# Nanobody mutants against a Rhodospirillales PAS domain-containing protein

The target was a PAS domain-containing protein from unclassified Rhodospirillales.

Target sequence: MPMLDYWNRIRGDAFAPRWEDFNIIDLPAHIRGGMVVLDYDRAKKDFRVRFWGVDLWDMFGADLTGKWISIVKDTGMMDRFRKHGVKMLETKQVQKVLHRGETSTGETETYPVLRLPISDDGVNVTKIITVRNAKQLGRRW

Starting nanobody, numbered sequentially rather than by an antibody scheme: QVQLVESGGGLVQAGGSLRLSCAASGFTGRIYLMAWYRQAPGKEREWVAAIIIFDGDTKYADSVKGRFTISRDNAKNTVYLQMNSLKPEDTAVYYCYVLAKNDYWGQGTQVTVSA

The predicted pose of the binder on its target:
């Protein structure tokens, strides 16, 4: 899994890499297209979208870059970001989750979602990266 | 129509400076990052510098750190590459790159650094 291999390489022995060591431009386009980066704000206890992959614009119907997930109209995807994000803050562990959902053609498919922590201070999770197949229309992990 | 217009290339002696510009127009959505790549004769195109639009974070290839500076003008969707202490190995066609809904490339501008 190319994204997990990259993430493991840049973190070395740390539980998560720092954001300054994570370079979006080093990622293949098909990885970036299905990627979301969330910032966690401890004062607000909320997540803000730092990066919203281009393939998700069509799937979700919007570019959510810069939005707080608490303010976006409540949907299944935002609920999963919140739930898994809070769990990530506590466990500091990689999450590999299988989601069952509809594709853009209306077919129901099961596809993997990878969630990876980022830690700017080496202690706390400060960002969460979520990756799914950028071309969920048939590309498999 | 999306357009990327590079300018500022030319011939310069080693140790000199050039400033490249790339004006981006025609985008209907968010630009995520802007970057410069270069391609020397007979070599693969390589990444030089990038700026992430959301937070202004900048990244540089090791070969140019300390000599090149990427910056942008948000009001004009223009990115700049200030190239100082130029070396003959910096000779290349420099390409503007924009990541938005798609990957967009400029036509390139020649930089030639003479000994």
């Amino acid at each position: 899994m190319p994204m997990l291999d990259y993430w493991n390489r840049i973190r070395g022995d740390a539980f998560a890499p720092r954001w300054e060591d994570f370079n979006i431009i080093d990622l293949p386009a098909h990885i970036r297209g299905g990627m979301v980066v969330l910032d966690y704000d401890r004062a607000k206890k909320d997540f803000r979208v730092r990066f919203w992959g281009v393939d998700l614009w069509d799937m979700f119907g919007a570019d959510l870059t810069g939005k707080w997930i608490s303010i976006v109209k409540d949907t299944g995807m935002m609920d999963r970001f919140r739930k898994h994000g809070v769990k990530m803050l506590e466990t500091k562990q990689v999450q590999k989750v299988l989601h069952r959902g509809e594709t853009s053609t209306g077919e129901t498919e099961t596809y993997p979602v990878l969630r990876l922590p980022i830690s700017d201070d080496g202690v706390n999770v400060t960002k969460i990266i979520t990756v799914r197949n950028a071309k969920q229309l048939g590309r498999r992990w | 129509q999306v357009q990327l217009v590079e300018s500022g290339g030319g011939l310069v002696q080693a140790g000199g400076s050039l400033r490249l510009s790339c004006a981006a127009s025609g985008f209907t959505g968010r630009i995520y990052l802007m970057a410069w790549y270069r391609q020397a004769p007979g070599k693969e195109r390589e990444w030089v510098a990038a700026i992430i639009i959301f937070d202004g974070d900048t990244k540089y290839a090791d070969s140019v750190k300390g000599r090149f500076t990427i910056s942008r003008d948000n009001a004009k969707n223009t990115v700049y590459l200030q190239m100082n202490s130029l070396k003959p190995e910096d000779t290349a066609v420099y390409y503007c790159y924009v990541l938005a809904k798609n990957d967009y490339w400029g036509q390139g501008t020649q930089v030639t650094v003479s000994a």

Every structure and every gain or loss in binding was a computational prediction, with no measurement to confirm it.

## 1. Arg30→Trp and Leu33→Tyr

We began with Arg30→Trp and Leu33→Tyr in CDR1, and this mutant was predicted to bind worse than the starting design, our first reference. The binder's Arg30 had formed a salt bridge with target Asp63 and a hydrogen bond to the backbone of target Thr65, while its Leu33 lay against target Ile25. Tryptophan cannot supply that charge, and tyrosine may have been too bulky, but the mutant could not be placed reliably enough to tell.

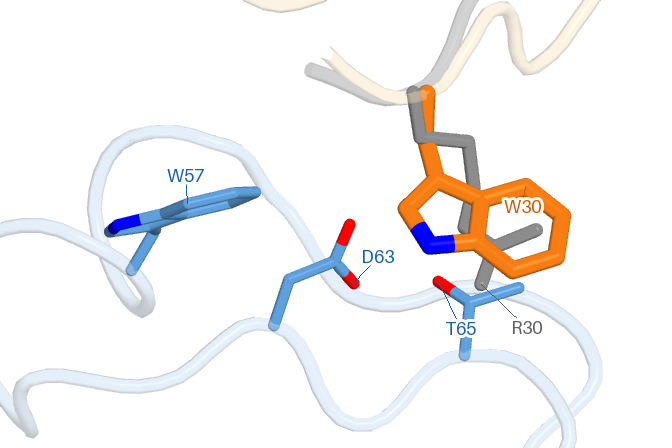
Arg30→Trp near target Trp57, Asp63 and Thr65, with the old side chain gray, the new one orange and target residues blue. In every panel, a dashed line is a polar contact in that particular model; only those that persist from model to model count as bonds in the text.

## 2. Tyr32→Phe

Tyr32→Phe, also in CDR1, was predicted to be tolerated, with binding about the same, so the reference stayed. The tyrosine had nestled against target Phe51, Val54 and Trp57, hydrogen-bonding to Trp57 and the backbone of Trp52. Phenylalanine keeps the ring and drops the hydroxyl. Its position was uncertain, but the result suggested that the hydroxyl was dispensable.

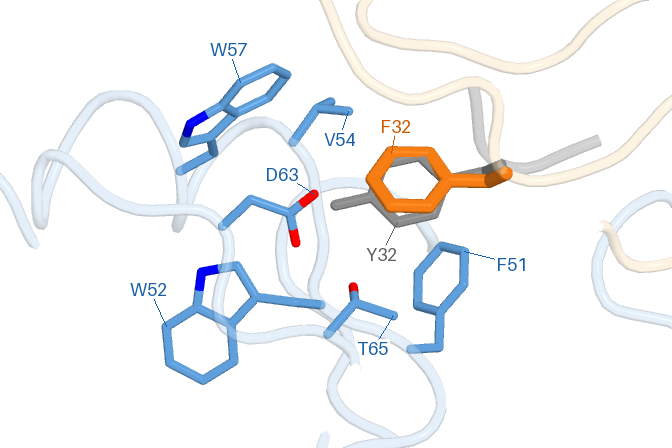
Tyr32→Phe among target Phe51, Trp52, Val54 and Trp57.

## 3. Arg30→Tyr and Lys101→Tyr

Combining Arg30→Tyr with Lys101→Tyr in CDR3 was predicted to be damaging. Look at the charges: the arginine had paired with target Asp63, and the lysine with target Asp58. No dependable structure emerged, but a neutral tyrosine can replace neither salt bridge, and either loss could have mattered.

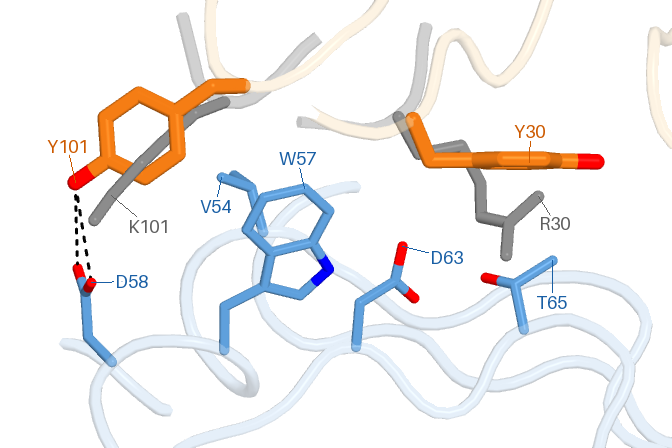
Arg30→Tyr and Lys101→Tyr, with target Trp57, Asp58 and Asp63.

## 4. Arg30→Asn and Ala100→Ile

With Arg30→Asn and Ala100→Ile, the nanobody was again predicted to bind worse. Asparagine is short and uncharged, a poor substitute opposite target Asp63. The alanine in CDR3 had only grazed target Val54, and whether isoleucine fitted there remained unclear. The loss of the binder's Arg30 was a recurring suspect, though never tested alone.

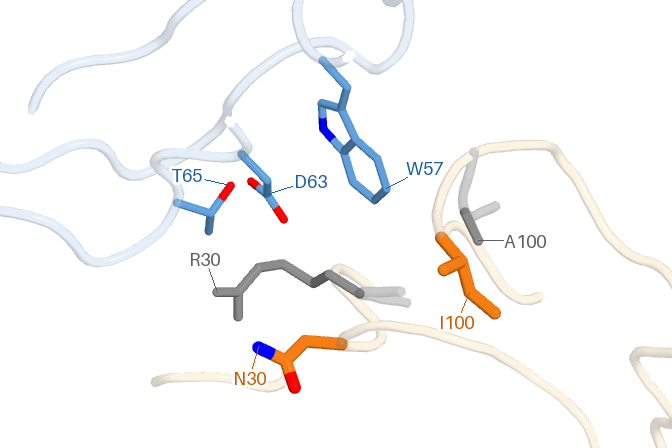
Arg30→Asn beside target Trp57, Asp63 and Thr65.

## 5. Leu33→Phe and Leu99→Arg

Next came Leu33→Phe and Leu99→Arg, a pair predicted to be damaging. The binder's Leu33 had rested on target Ile25, and its Leu99, in CDR3, on target Arg32. With no trustworthy pose, we could only infer that the ring crowded its site or that the new arginine was repelled by the target's.

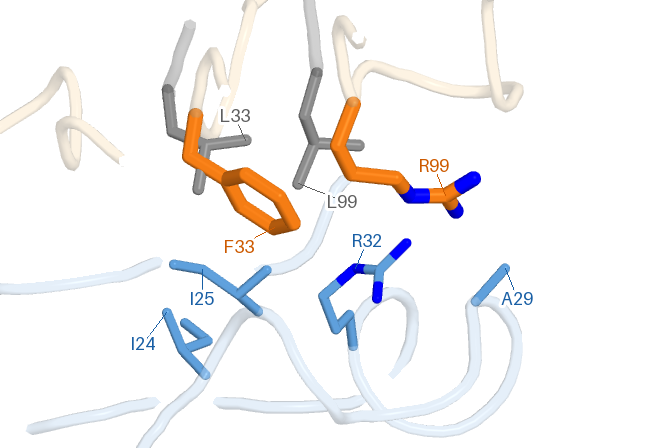
Leu99→Arg and Leu33→Phe near target Ile24, Ile25 and Arg32.

## 6. Phe54→Leu

Phe54→Leu, in CDR2, was predicted to bind better and became the reference. The phenylalanine had touched target Arg50, Thr65 and Gly66; leucine kept Arg50 and Thr65 but left Gly66. The contacts alone did not explain the gain. Perhaps a smaller hydrophobic side chain sat more comfortably between the target's strand and loop.

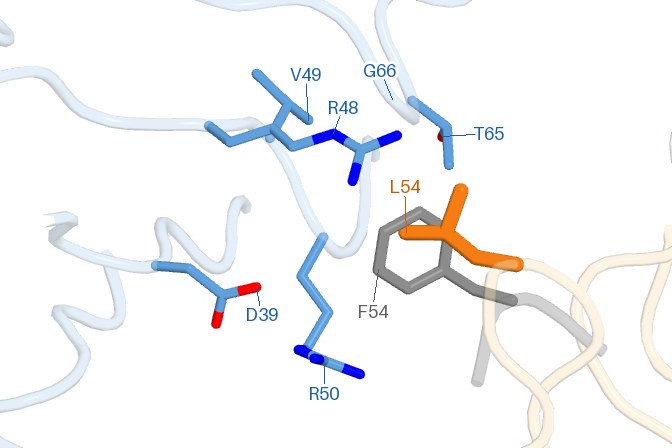
Phe54→Leu with target Arg48, Arg50, Thr65 and Gly66.

## 7. Leu54→Phe and Leu99→Gln

A mutant carrying Leu54→Phe and Leu99→Gln was predicted to bind far worse. It undid the previous gain and put a polar amide where leucine had leaned on target Arg32. Its arrangement was unresolved, but the size of the drop hinted that the glutamine added a cost of its own.

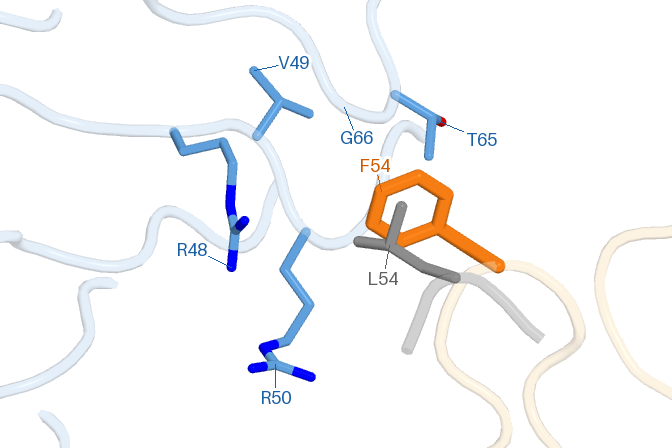
Leu54→Phe beside target Arg50, Thr65 and Gly66.

## 8. Leu54→Ile

Leu54→Ile was predicted to be damaging. Isoleucine still touched target Thr65 but no longer reached target Arg50. These side chains are isomers, so shape probably mattered: isoleucine branches nearer the backbone. Of the three residues compared here, leucine seemed to combine reach with modest bulk best.

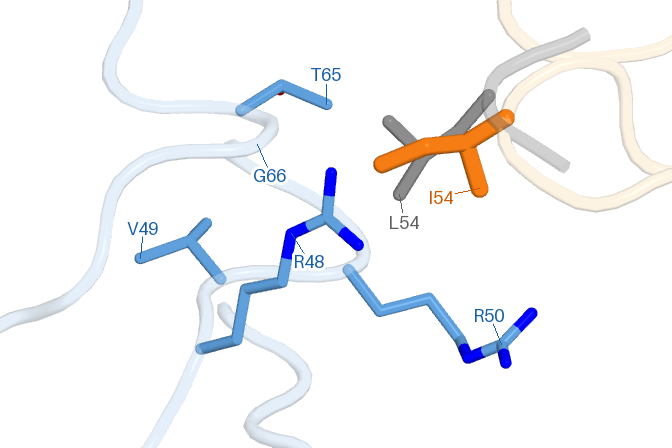
Leu54→Ile near target Arg50 and Thr65.

## 9. Tyr32→Met and Leu54→Ala

Tyr32→Met together with Leu54→Ala was predicted to be severely damaging. In this reference, the tyrosine lay against target Phe51 and Val54 and hydrogen-bonded to the backbone of target Trp52. Methionine lacks its flat ring, and alanine is probably too short to span target Arg50 and Thr65 as leucine did. Both patches may have loosened, although the model offered no firm placement.

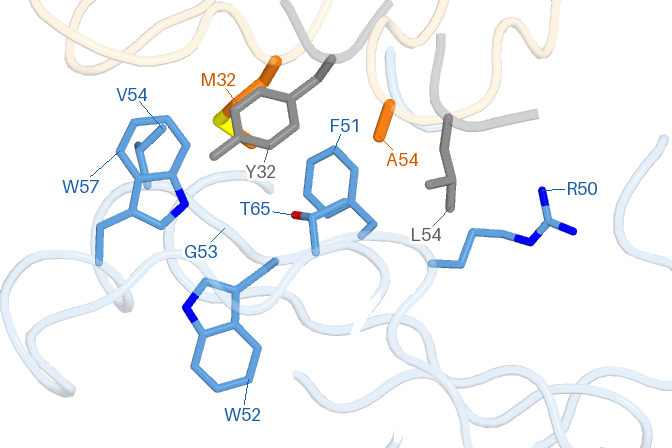
Tyr32→Met and Leu54→Ala with target Arg50, Phe51, Val54 and Thr65.

## 10. Asp55→Trp

After Asp55→Trp in CDR2, the nanobody was predicted to bind worse. The aspartate had formed a salt bridge with target Arg50. Tryptophan spread over target Arg48, Arg50 and Gly66 and hydrogen-bonded to the Arg50 backbone. But notice the price: the binder's Leu54 lost target Arg50 and Thr65, and its framework Lys65 lost a salt bridge with target Glu20. The new contacts apparently did not repay those losses.

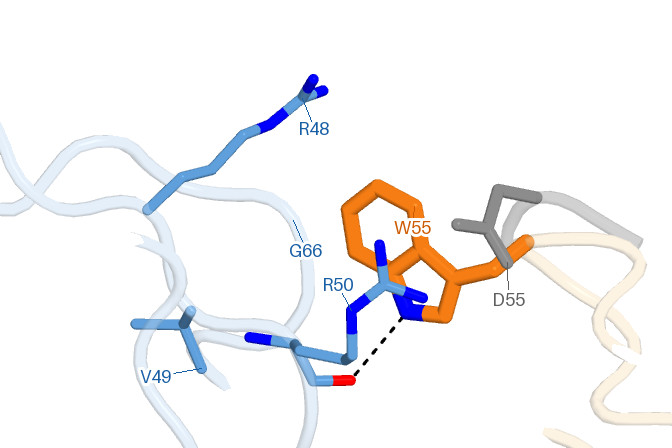
Asp55→Trp beside target Arg48, Arg50 and Gly66.

## 11. Ile52→Leu and Ala100→Val

Ile52→Leu in CDR2, paired with Ala100→Val, was predicted to bind much worse. The isoleucine had made no lasting contact, and the alanine merely brushed target Val54, so the old contacts gave no explanation, and the new ones were uncertain. Both mutants that enlarged the binder's Ala100 fared poorly, possibly for lack of room, but each carried another mutation.

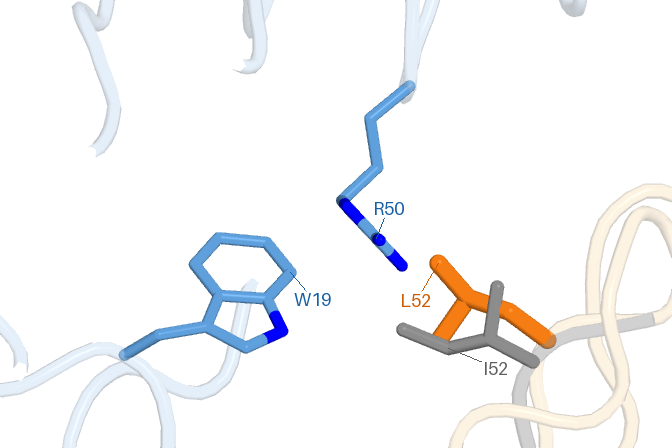
Ile52→Leu near target Trp19 and Arg50.

## 12. Gly29→Ser and Lys101→Arg

Gly29→Ser in CDR1 and Lys101→Arg were together predicted to be advantageous, and both entered the reference. Neither glycine nor serine held a persistent contact. The arginine preserved the salt bridge with target Asp58 and added contact with target Val54, although the binder's Arg30 stopped packing against target Asp63. Arginine's broad, charged tip was a plausible source of the gain, but serine might also have steadied the loop.

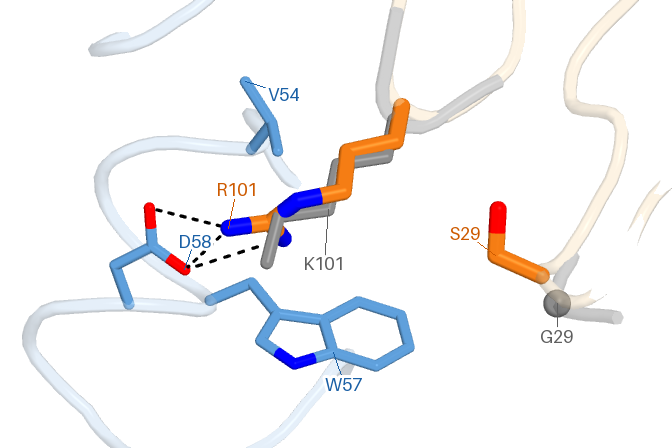
Lys101→Arg and Gly29→Ser with target Val54, Trp57 and Asp58.

## 13. Tyr32→Asn and Asp103→Leu

The combination of Tyr32→Asn and Asp103→Leu in CDR3 was predicted to be highly damaging. It removed the ring lying on target Phe51 and the acid paired with target Arg32. The binding mode was indeterminate, but the chemistry looked mismatched at both sites: a small polar group for a hydrophobic patch, and a hydrocarbon for a salt bridge.

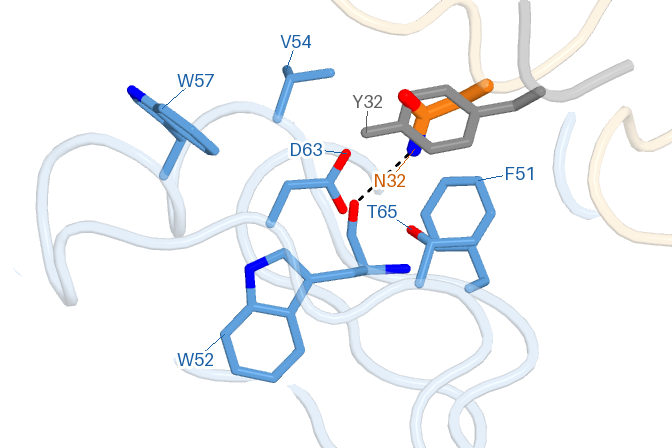
Tyr32→Asn among target Phe51, Trp52, Val54 and Trp57.

## 14. Ile52→Asp and Ile53→Thr

With Ile52→Asp and Ile53→Thr in CDR2, the mutant was predicted to bind better, and it became the reference. The binder's Ile52, by now touching target Trp19, gave way to an aspartate that formed a salt bridge with target Arg50. Its position 53 made no consistent contact before or after. The added charge pairing was the likelier explanation, though the mutations were not separated.

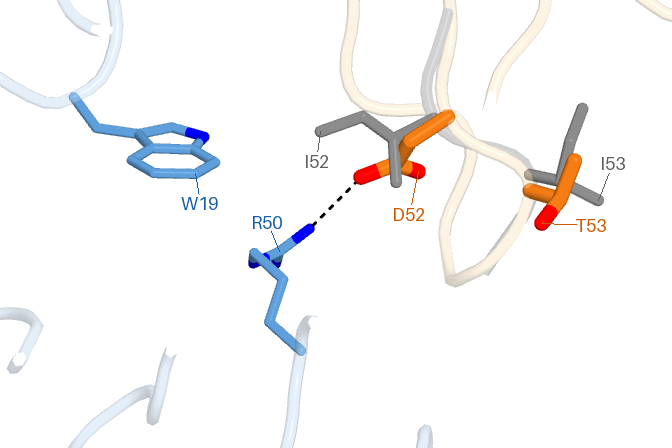
Ile52→Asp and Ile53→Thr near target Trp19 and Arg50.

## 15. Tyr32→Phe and Tyr97→Val

Tyr32→Phe, now accompanied by Tyr97→Val in CDR3, was predicted to be advantageous, and both were kept. Phenylalanine gave up the hydrogen bond to the backbone of target Trp52 but touched target Trp57 as well as Phe51. Valine, like the tyrosine before it, met target Ile25.

Elsewhere, the binder's Tyr37 gained a hydrogen bond to target Asp26, and its Leu99 reached target Ile24. Against that, its Trp47 left target Ile25, its Asp57 lost a hydrogen bond to target Trp19, and its Lys65 approached the like-charged target Arg18. The smaller valine may have let the interface resettle. Tyr32→Phe alone had been neutral, but on an earlier reference, so the credit remained uncertain.

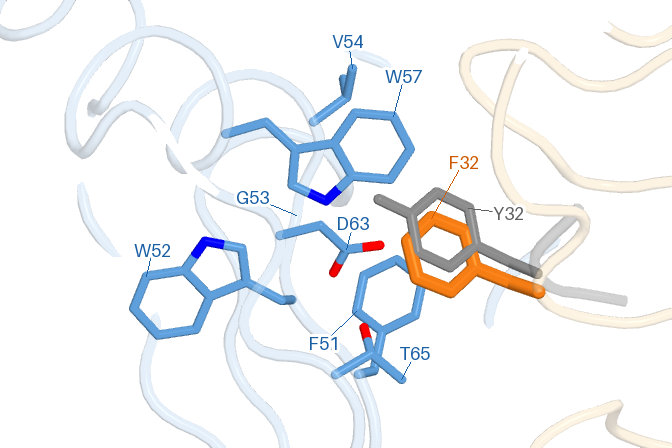
Tyr32→Phe with target Phe51, Trp52, Val54 and Trp57.

## What the predictions favored

The best design carried Gly29→Ser, Tyr32→Phe, Ile52→Asp, Ile53→Thr, Phe54→Leu, Tyr97→Val and Lys101→Arg. It was predicted to bind far better than the start, with moderate confidence in the modelled interface.

Final sequence: QVQLVESGGGLVQAGGSLRLSCAASGFTSRIFLMAWYRQAPGKEREWVAAIDTLDGDTKYADSVKGRFTISRDNAKNTVYLQMNSLKPEDTAVYYCVVLARNDYWGQGTQVTVSA

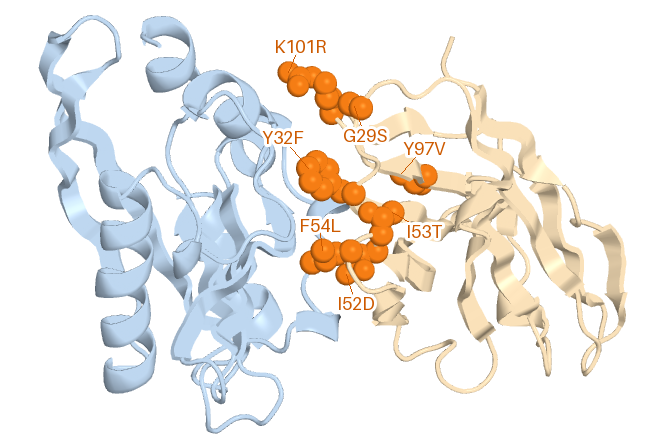
The final complex, with the target pale blue, the binder pale orange and side chains that differ from the start as orange spheres.

So what did this target want? The predictions favored matched charges. Acidic binder residues at 52, 55 and 57 gathered around target Arg50, with Asp55 also reaching target Arg48, and the binder's Asp103 paired with target Arg32. Arginines at binder positions 30 and 101 met target Asp63 and Asp58.

They also favored well-fitted hydrophobic groups: an aromatic ring at binder position 32 against target Phe51 and Trp57, leucine at 54 against target Arg48 and Arg50, and the binder's Leu33, Val97 and Leu99 around target Ile25, alongside its framework Tyr37.

They disfavored trading salt bridges for neutral side chains, losing the ring at binder position 32, making 99 polar, enlarging 33 or 100, and replacing Leu54. Most of those warnings came from paired mutations, so they were firmest for the binder's Leu54 and Asp55, where single changes were tested.